Engineer: The target is a DUF7609 domain-containing protein, possibly just one domain of it: MTDQLSIAMQMPDDGVQKGSRKQPSSLTSQIAALEIGECCSKIVAVDKDYLSSLSSIKKGLSDGAYSSVKGAKNRNGMAEAEFSIETSHTITANGHIYAMAIIKRLK

The starting binder is a nanobody of 117 residues: QVQLQESGGGLVQAGGSLRLSCAASGSTSNLNYMGWYRQAPGKQRELVAVIIDGRIIYADSVKGRFTISRDNAKNTVYLQMDSLRPEDTAVYYCNAADLDGSGANYWGQGTQVTVSS

Here is the predicted structure of the unmutated complex.
């Protein structure tokens, strides 16, 4: 029991609303809050019927991440900050497919 | 550029077997996604089986009857189709991609499989 709950509590969430009308933090806001060496991500589920589009989905995630980095740098005075953007995908043991963009602050 | 060529289609009685092949030629070293889709008349193209980074995914409708495999030395993917049913009748398309690179996505011209009752 406890091991399953600990695993679930450690897994990333798409966002959390806490007793307010706030939307989940935008990717731009998450990027702006990164310290050097920290990362954030955008993760989407991929229907298996659309696996032939997985490369396009990953490209869209990469393009969105580039826009969000630009937004974070322009609005937060972070002109000297540098970020890396990588895309990936995973297939879980139950066959669920996810695509993601991972953004890491380098400077 | 990558070219995909399917072969092995044909007419077969229900309960029979066919083996499809798809040979990839050209710049094939980075293809980490290869597999098969099918399209029956009047229906949308649907997944049959794919190998992604060495992992295999089957459509529910073909699990236990179809087996996908890949020979990396020959850049060829195979689909062994056993216990064929009339509803398996379709054009079968080979699909390949480099999911980590440019995102290039390639389709073959298709091979007809017809299963008679």
């Amino acid at each position: 029991m406890t091991d399953q709950l600990s695993i679930a509590m450690q897994m990333p969430d798409d966002g959390v609303q806490k007793g307010s009308r706030k939307q989940p933090s935008s990717l731009t806001s998450q990027i702006a809050a990164l310290e050097i060496g920290e990362c954030c991500s955008k993760i989407v589920a991929v229907d298996k019927d659309y696996l032939s589009s997985l490369s396009s989905i990953k490209k869209g995630l990469s393009d969105g991440a580039y826009s969000s980095v630009k937004g974070a740098k322009n609005r937060n005075g972070m002109a000297e900050a540098e970020f890396s953007i990588e895309t990936s995908h995973t297939i879980t043991a139950n066959g669920h497919i996810y695509a993601m963009a991972i953004i890491k602050r380098l400077k | 550029q990558v070219q995909l060529q399917e072969s092995g289609g044909g007419l077969v009685q229900a309960g029979g077997s066919l083996r499809l092949s798809c040979a990839a030629s050209g710049s094939t070293s980075n293809l980490n996604y290869m597999g098969w889709y099918r399209q029956a008349p009047g229906k949308q193209r649907e997944l049959v089986a794919v190998i992604i980074d060495g992992r295999i995914i089957y459509a529910d409708s073909v699990k236990g009857r179809f087996t996908i495999s890949r020979d990396n030395a020959k850049n060829t993917v195979y689909l062994q189709m056993d216990s064929l049913r009339p509803e398996d009748t379709a054009v079968y398309y080979c699909n390949a991609a480099d999911l980590d690179g440019s995102g290039a996505n390639y389709w073959g011209q298709g091979t007809q499989v017809t299963v008679s009752s």

How does it sit on the target?

Analyst: Every structure and outcome here is computed, not measured, reflecting how a predictive model rates each variant's interface. Numbering is sequential along each chain and follows no antibody scheme.

The binder's CDR2 lies against target strands: Ile52, Arg55 and Ile57 gather around target Ile91, and Asp53 hydrogen-bonds to target His89. In CDR3, Leu99 rests on target Leu54 and His89, while Asp100 forms a salt bridge with Lys58 on a target helix. Binder Tyr33, Tyr37 and Asn105 hydrogen-bond to the backbone of Ser52 in a target loop, and framework Leu47 and Asp60 meet target Lys48.

Engineer: The first step swaps binder arginine 55 to glycine, isoleucine 57 to glutamate and asparagine 95 to glutamine. Is that a gain, a loss or neutral for binding?

Analyst: A predicted loss, so the starting design stays. Arg55 had bonded to the backbone of target Ile91, Ile57 had rested on target Ile91 and Ile97, and Asn95 had grazed target Ser52. The variant cannot be placed reliably. A charge beside those isoleucines may be unwelcome, but no single swap can be blamed.

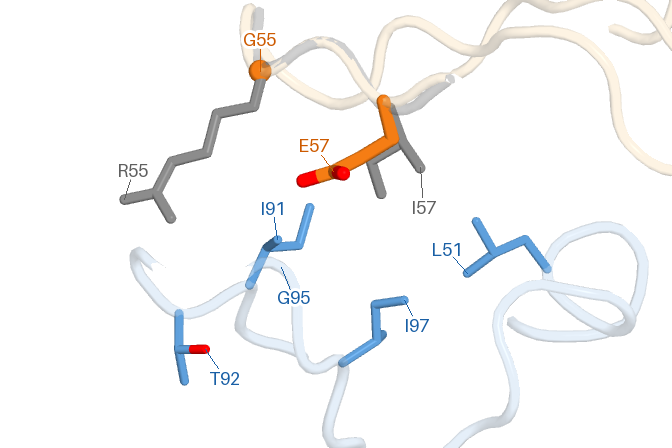
Isoleucine 57 to glutamate and arginine 55 to glycine, overlaid on the earlier pose, with old side chains gray, new ones orange and target residues, including Ile91 and Ile97, blue. Dashes in these pictures mark polar contacts in a single prediction; the text goes by what most predictions agree on, which may be fewer bonds.

Engineer: What does isoleucine 52 to arginine do to the strength of the complex?

Analyst: It is predicted to weaken it. This CDR2 isoleucine had leaned on target Ile91, and with arginine no dependable pose emerges. A long, charged side chain probably suits that nonpolar contact poorly.

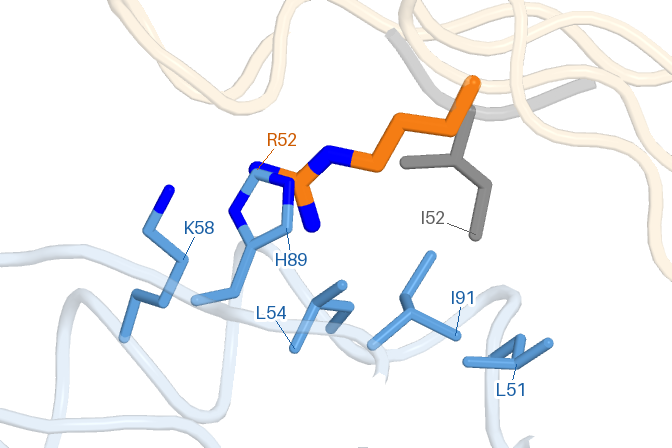
Isoleucine 52 to arginine, overlaid on the earlier pose near target His89 and Ile91.

Engineer: Identify the impact of asparagine 95 to glutamine, glycine 103 to glutamine and alanine 104 to glutamate, all in CDR3.

Analyst: Predicted binding strength increases, and all three carry forward. Where Asn95 only brushed target Ser52, the longer Gln95 hydrogen-bonds to its backbone. Gln103 keeps glycine's backbone bond to target Ser55 and adds bonds to target Thr87 and the Lys59 backbone. Glu104, like the alanine, finds no lasting partner. The added polar reach plausibly helps, though the swaps are not separated.

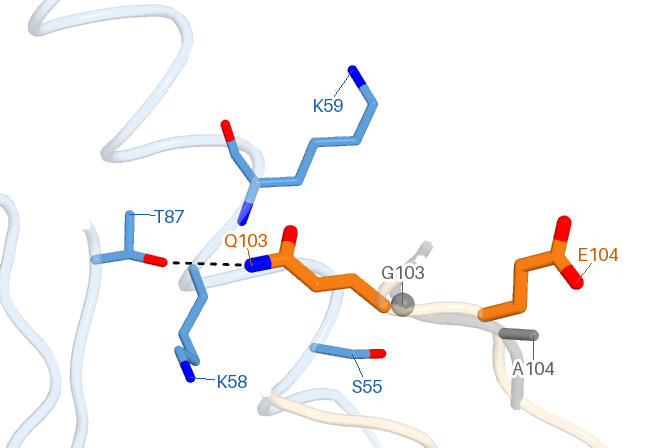
Glycine 103 to glutamine and alanine 104 to glutamate, near target Ser55, Lys59 and Thr87.

Engineer: What would you expect alanine 97 to glutamine to do, if anything?

Analyst: Probably strengthen binding, and it joins the best design so far. Ala97 in CDR3 had no stable contact. Glutamine hydrogen-bonds to the backbone of target Leu51, Ser52, Leu54 and Ser55, and to the Ser55 side chain. Its amide both donates and accepts hydrogen bonds, which seems to suit this junction of loop and helix.

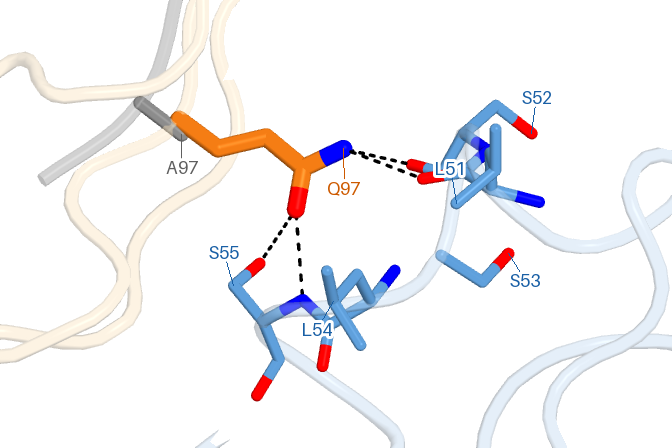
Alanine 97 to glutamine, beside target Leu51 through Ser55.

Engineer: Gain, loss or neutral: glutamine 95 to lysine, leucine 99 to isoleucine and glutamine 103 to alanine?

Analyst: A large predicted loss, with no trustworthy pose. Gln95 had bonded to target Ser52, Leu99 had nestled against target Leu54, Ser55 and His89, and Gln103 had reached target Thr87. The added charge, altered branching or lost amide could each contribute.

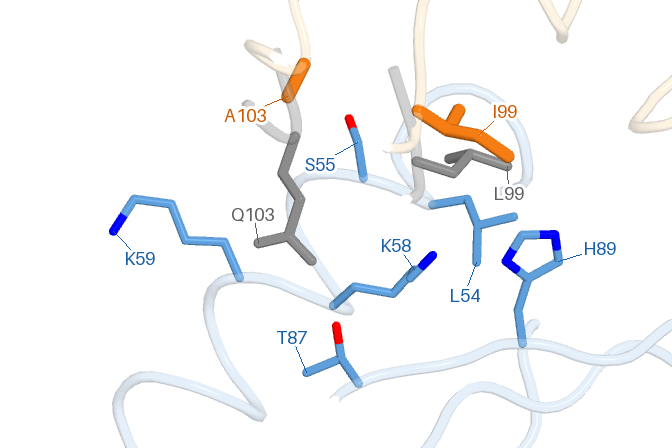
Leucine 99 to isoleucine and glutamine 103 to alanine, near target Leu54, Thr87 and His89.

Engineer: What does aspartate 100 to tryptophan do to the complex?

Analyst: It weakens it sharply in the model. The salt bridge to target Lys58 gives way to a ring lying against target Ser88 and His89. That packing apparently cannot replace the charge pair.

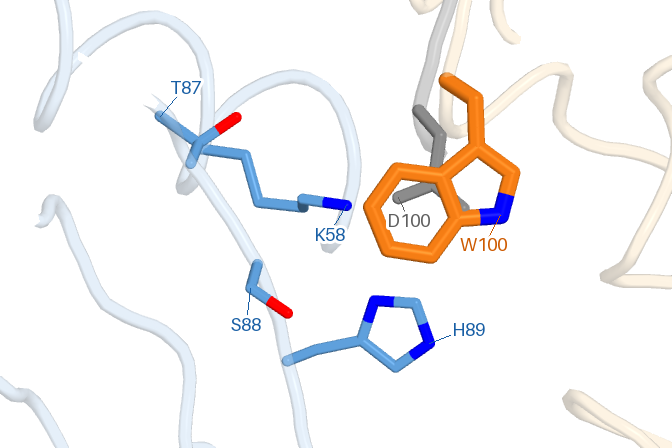
Aspartate 100 to tryptophan, near target Lys58, Ser88 and His89.

Engineer: How does asparagine 105 to serine affect binding strength?

Analyst: Computed binding strength increases, and the swap is kept. Asn105 in CDR3 had bonded to the backbone of target Ser52, whereas the smaller serine only skims target Ser52 and Ser55. The contacts do not explain this gain.

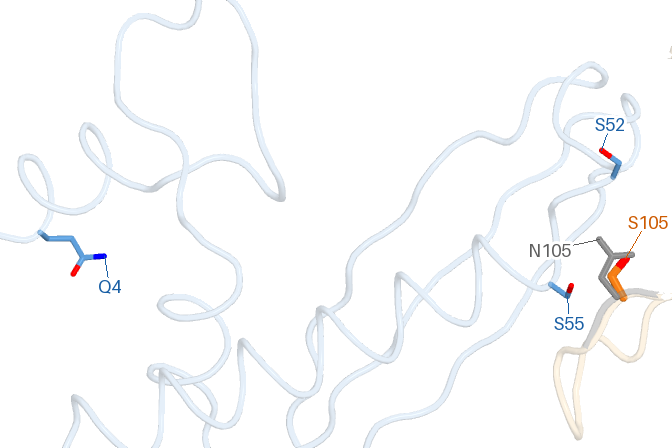
Asparagine 105 to serine, near target Ser52 and Ser55.

Engineer: What would you expect from tyrosine 33 to asparagine, isoleucine 57 to lysine and leucine 99 to valine?

Analyst: I would expect much weaker binding. Tyr33 in CDR1 had held target Leu51, Ile57 had lain against target Lys48, Leu51, Ile91 and Ile97, and Leu99 had spanned helix and strand. The new pose is uncertain, but shrinking two packing side chains and putting lysine near target Lys48 could all hurt.

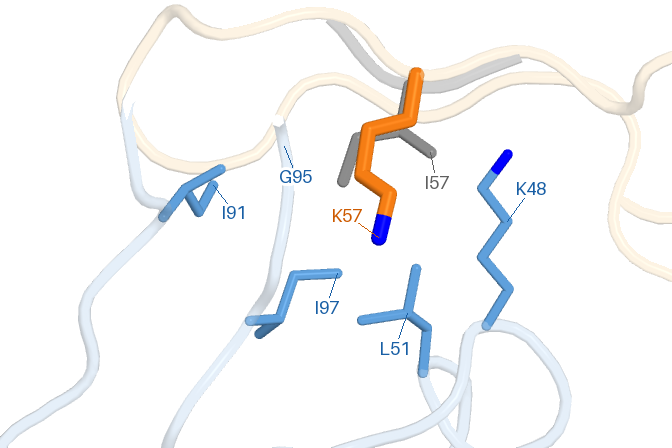
Isoleucine 57 to lysine, overlaid on the earlier pose near target Lys48, Ile91 and Ile97.

Engineer: Label aspartate 100 to glycine as gain, loss or neutral.

Analyst: A predicted loss. Glycine gives up the salt bridge to target Lys58 and makes no lasting contact. Since both removing and enlarging the side chain hurt, the charge is probably what matters.

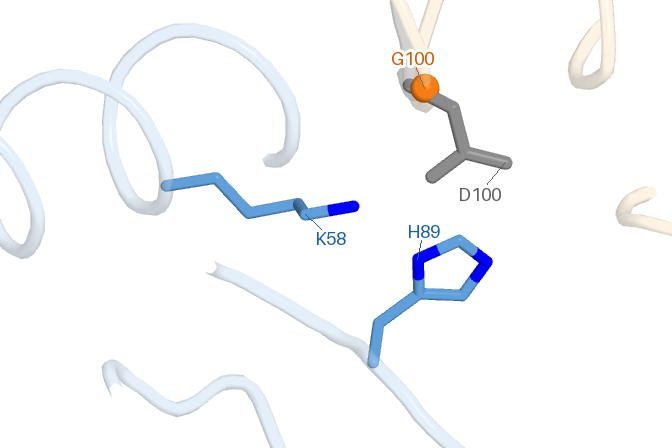
Aspartate 100 to glycine, near target Lys58 and His89.

Engineer: What does leucine 99 to phenylalanine do to the strength of the complex?

Analyst: It is predicted to weaken it greatly. The ring still meets target Leu54, Ser55 and His89, and now presses on target Lys58, but the backbone bond to that lysine disappears. Binder Asp100 also loses its salt bridge, and Gln103 its bond to target Thr87. The extra bulk seems to disturb its neighbours.

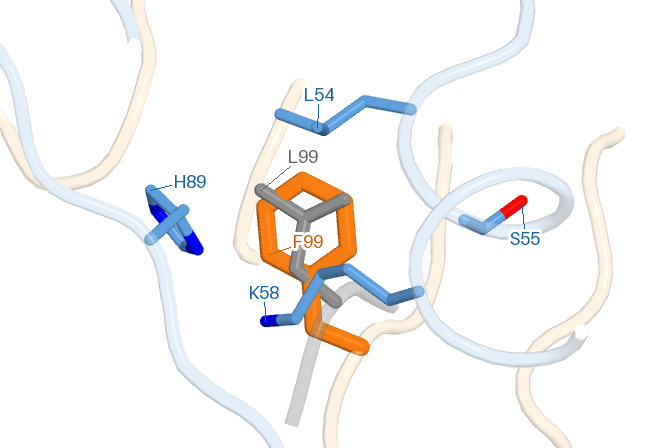
Leucine 99 to phenylalanine, among target Leu54, Ser55, Lys58 and His89.

Engineer: Identify the impact of asparagine 32 to aspartate, valine 50 to alanine and isoleucine 57 to threonine.

Analyst: Modelled binding strength falls steeply. Position 32 in CDR1 and position 50 in CDR2 lose faint contacts with target His89 and Leu51, respectively. Thr57 only grazes target Lys48 and Leu51, leaving target Ile91 and Ile97, and binder Tyr33 loses its bond to target Leu51. Reduced nonpolar coverage is a plausible cause.

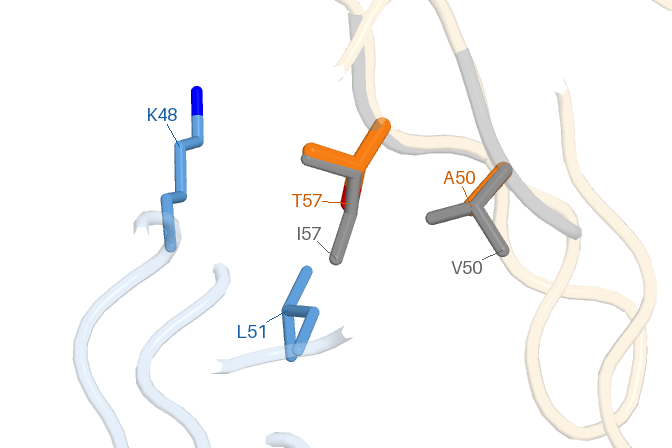
Isoleucine 57 to threonine and valine 50 to alanine near target Lys48 and Leu51, with the old binder overlaid on the new pose.

Engineer: What would you expect from tyrosine 33 to threonine, aspartate 53 to methionine and arginine 55 to alanine?

Analyst: Much weaker binding is expected, and no reliable placement emerges. Tyr33 had bonded to the backbone of target Leu51, Asp53 to target His89, and Arg55 to the backbone of target Ile91 and Thr92. This step may loosen the hold on loop and strand together.

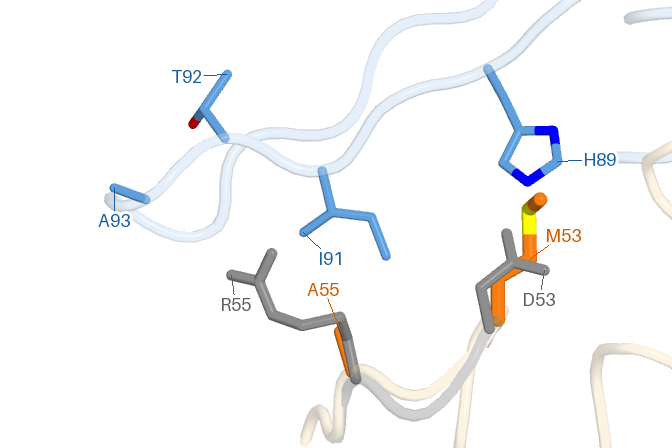
Arginine 55 to alanine and aspartate 53 to methionine, overlaid on the earlier pose near target His89, Ile91 and Thr92.

Engineer: Is isoleucine 52 to arginine, with leucine 99 to serine and serine 105 to glutamine, a gain, a loss or neutral?

Analyst: A large predicted loss, without a settled pose. Arg52 already hurt alone, replacing the contact with target Ile91. Losing Leu99 from target Leu54 and His89 may compound that, while Ser105 had touched the target only lightly.

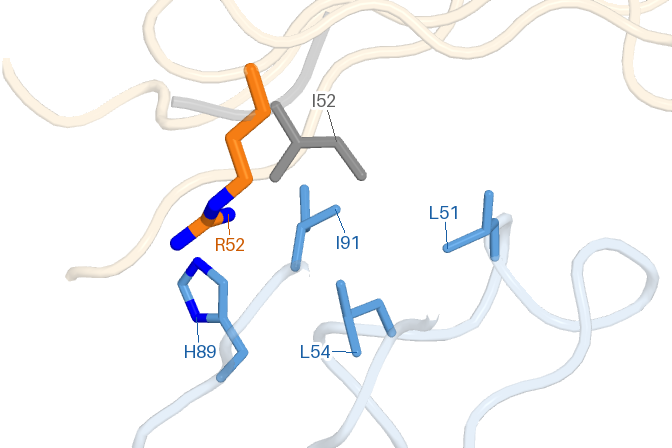
Isoleucine 52 to arginine, overlaid on the earlier pose near target Leu54, His89 and Ile91.

Engineer: What do glutamine 97 to alanine, glutamine 103 to glycine and glutamate 104 to alanine do to the complex?

Analyst: They weaken it in the prediction. Ala97 gives up the bonds to target Leu51, Ser52 and Ser55, and Gly103 the one to target Thr87. The backbones of Gly103 and Ala104 bond to target Ser55, but apparently cannot make up for the glutamines.

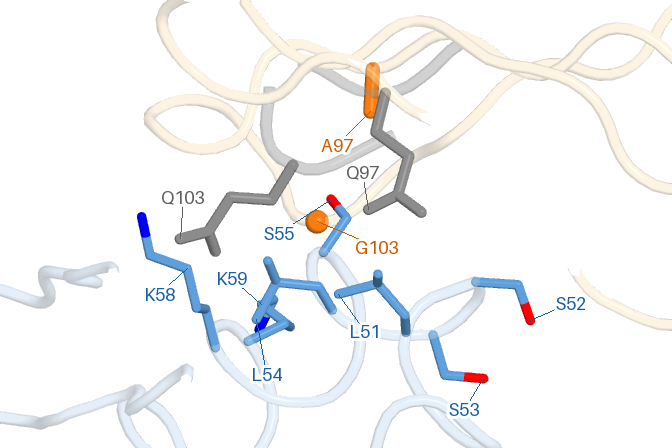
Glutamine 103 to glycine and glutamine 97 to alanine, near target Leu51, Ser52, Ser55 and Lys59.

Engineer: How do isoleucine 52 to alanine, aspartate 53 to asparagine and tyrosine 58 to lysine affect binding strength?

Analyst: Predicted strength decreases greatly. These CDR2 residues had met target Ile91, His89 and Lys48, respectively, Tyr58 through its own backbone. The variant's pose is unresolved, so lost packing and altered charge are only candidate causes.

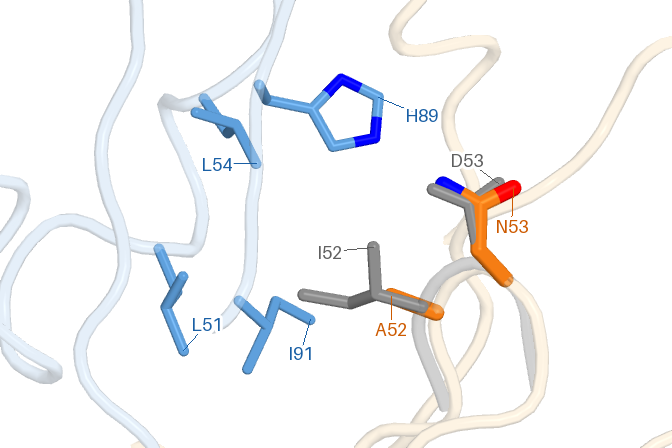
Isoleucine 52 to alanine and aspartate 53 to asparagine, overlaid on the earlier pose near target His89 and Ile91.

Engineer: What would you expect from isoleucine 57 to histidine, serine 102 to threonine and glutamate 104 to aspartate?

Analyst: I would expect weaker binding. His57 keeps only target Ile97 of isoleucine's partners, and binder Arg55 loses its bond to target Ile91. In CDR3, Thr102 now brushes target Lys59, and Asp104 forms a salt bridge with it. That bridge seemingly fails to offset the lost packing.

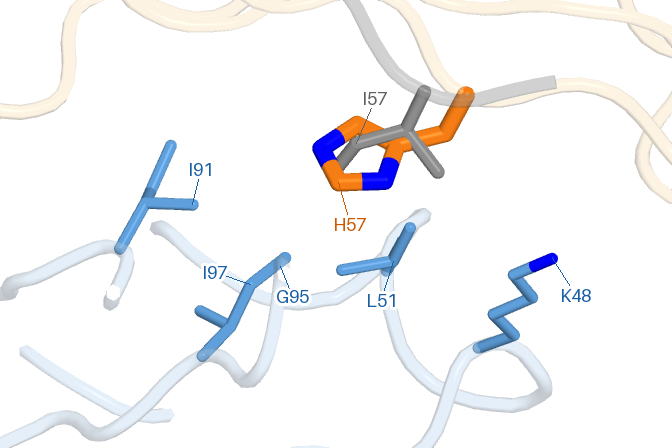
Isoleucine 57 to histidine, near target Lys48, Leu51, Ile91 and Ile97.

Engineer: Gain, loss or neutral for aspartate 100 to tyrosine?

Analyst: A computed loss. Tyrosine rests on target His89 instead of pairing with target Lys58, and binder Arg55 loses its bond to target Thr92. Again a ring appears a poor trade for the charge.

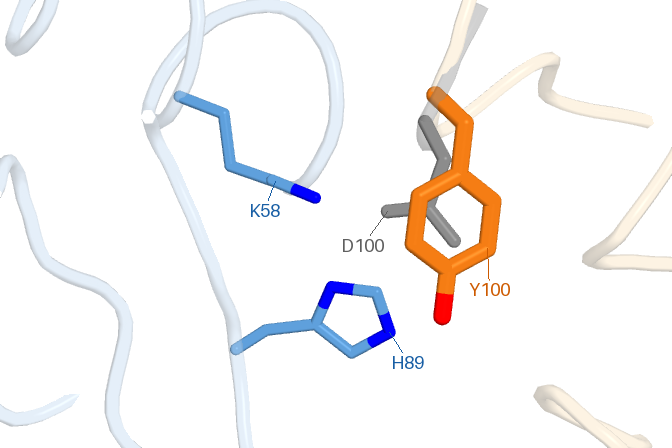
Aspartate 100 to tyrosine, near target Lys58 and His89.

Engineer: What does isoleucine 52 to asparagine do to the complex?

Analyst: It is predicted to weaken it severely, leaving no credible pose. Asparagine is close to isoleucine in size but polar, which suggests that target Ile91 needs a hydrophobic partner here.

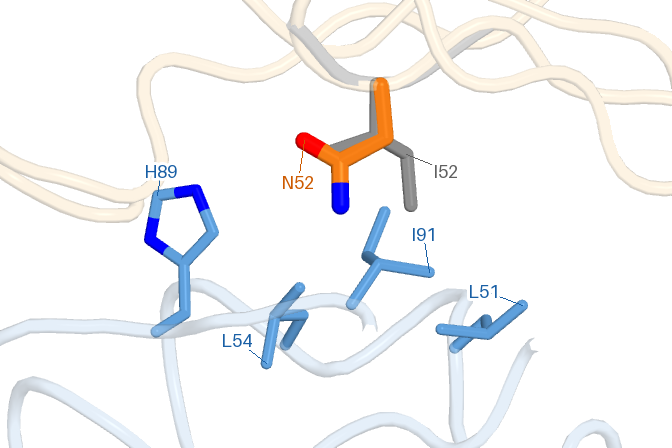
Isoleucine 52 to asparagine, overlaid on the earlier pose near target Leu51 and Ile91.

Engineer: Identify the impact of tyrosine 58 to phenylalanine, leucine 99 to phenylalanine and serine 102 to asparagine.

Analyst: Predicted binding strength drops sharply. Phe58 keeps the backbone bond to target Lys48, and Asn102 gains only a glancing touch on target Lys59. As with Phe99 alone, the binder loses its salt bridge to target Lys58 and its bond to target Thr87, so that ring is the likely cause.

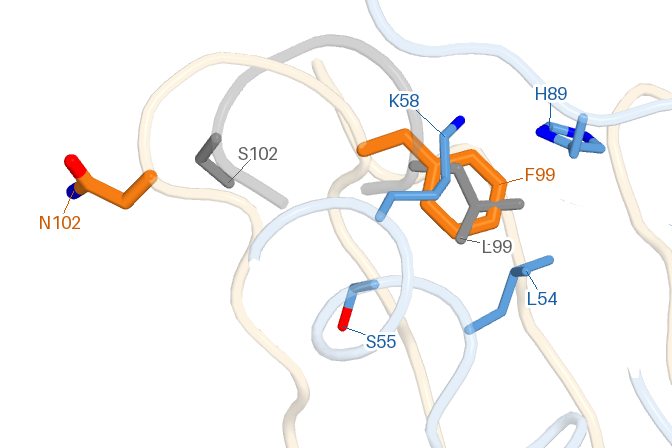
Leucine 99 to phenylalanine and serine 102 to asparagine, near target Leu54, Lys58 and His89.

Engineer: Which design is best overall?

Analyst: The one combining Gln95, Gln97, Gln103, Glu104 and Ser105, all in CDR3. It is predicted to bind far better than the start, with a confidently modelled interface: QVQLQESGGGLVQAGGSLRLSCAASGSTSNLNYMGWYRQAPGKQRELVAVIIDGRIIYADSVKGRFTISRDNAKNTVYLQMDSLRPEDTAVYYCQAQDLDGSQESYWGQGTQVTVSS

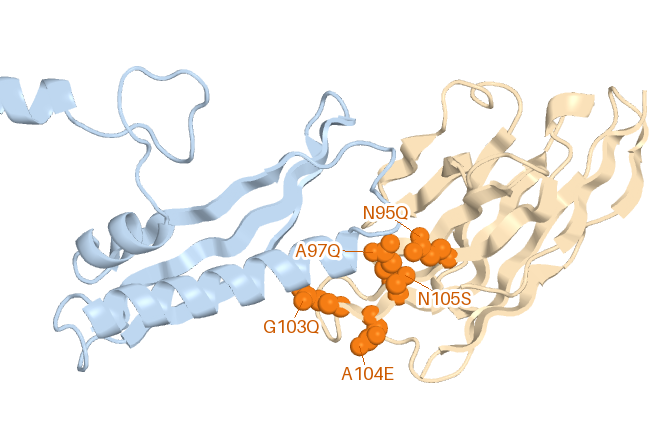
The final complex, with the target pale blue, the binder pale orange and side chains that differ from the start as orange spheres.

Engineer: What does this target want from a binder?

Analyst: The predictions favor medium-sized hydrophobic side chains on its nonpolar patch: binder Ile52 and Ile57 around target Ile91, and Leu99 against target Leu54 and His89. They also favor aspartate at 100 facing target Lys58, and glutamine at 97 bonding to the target backbone around Ser52 and Ser55. Binder Gln95 and Gln103 extend that network, though their benefit appears only in combination, and serine fares better than asparagine at 105. Binder Tyr33, Asp53 and Arg55 look worth keeping, again judging only from combined swaps.

The predictions argue against polar or charged replacements at 52 and probably 57, phenylalanine at 99, and trading the charge at 100 for aromatic packing.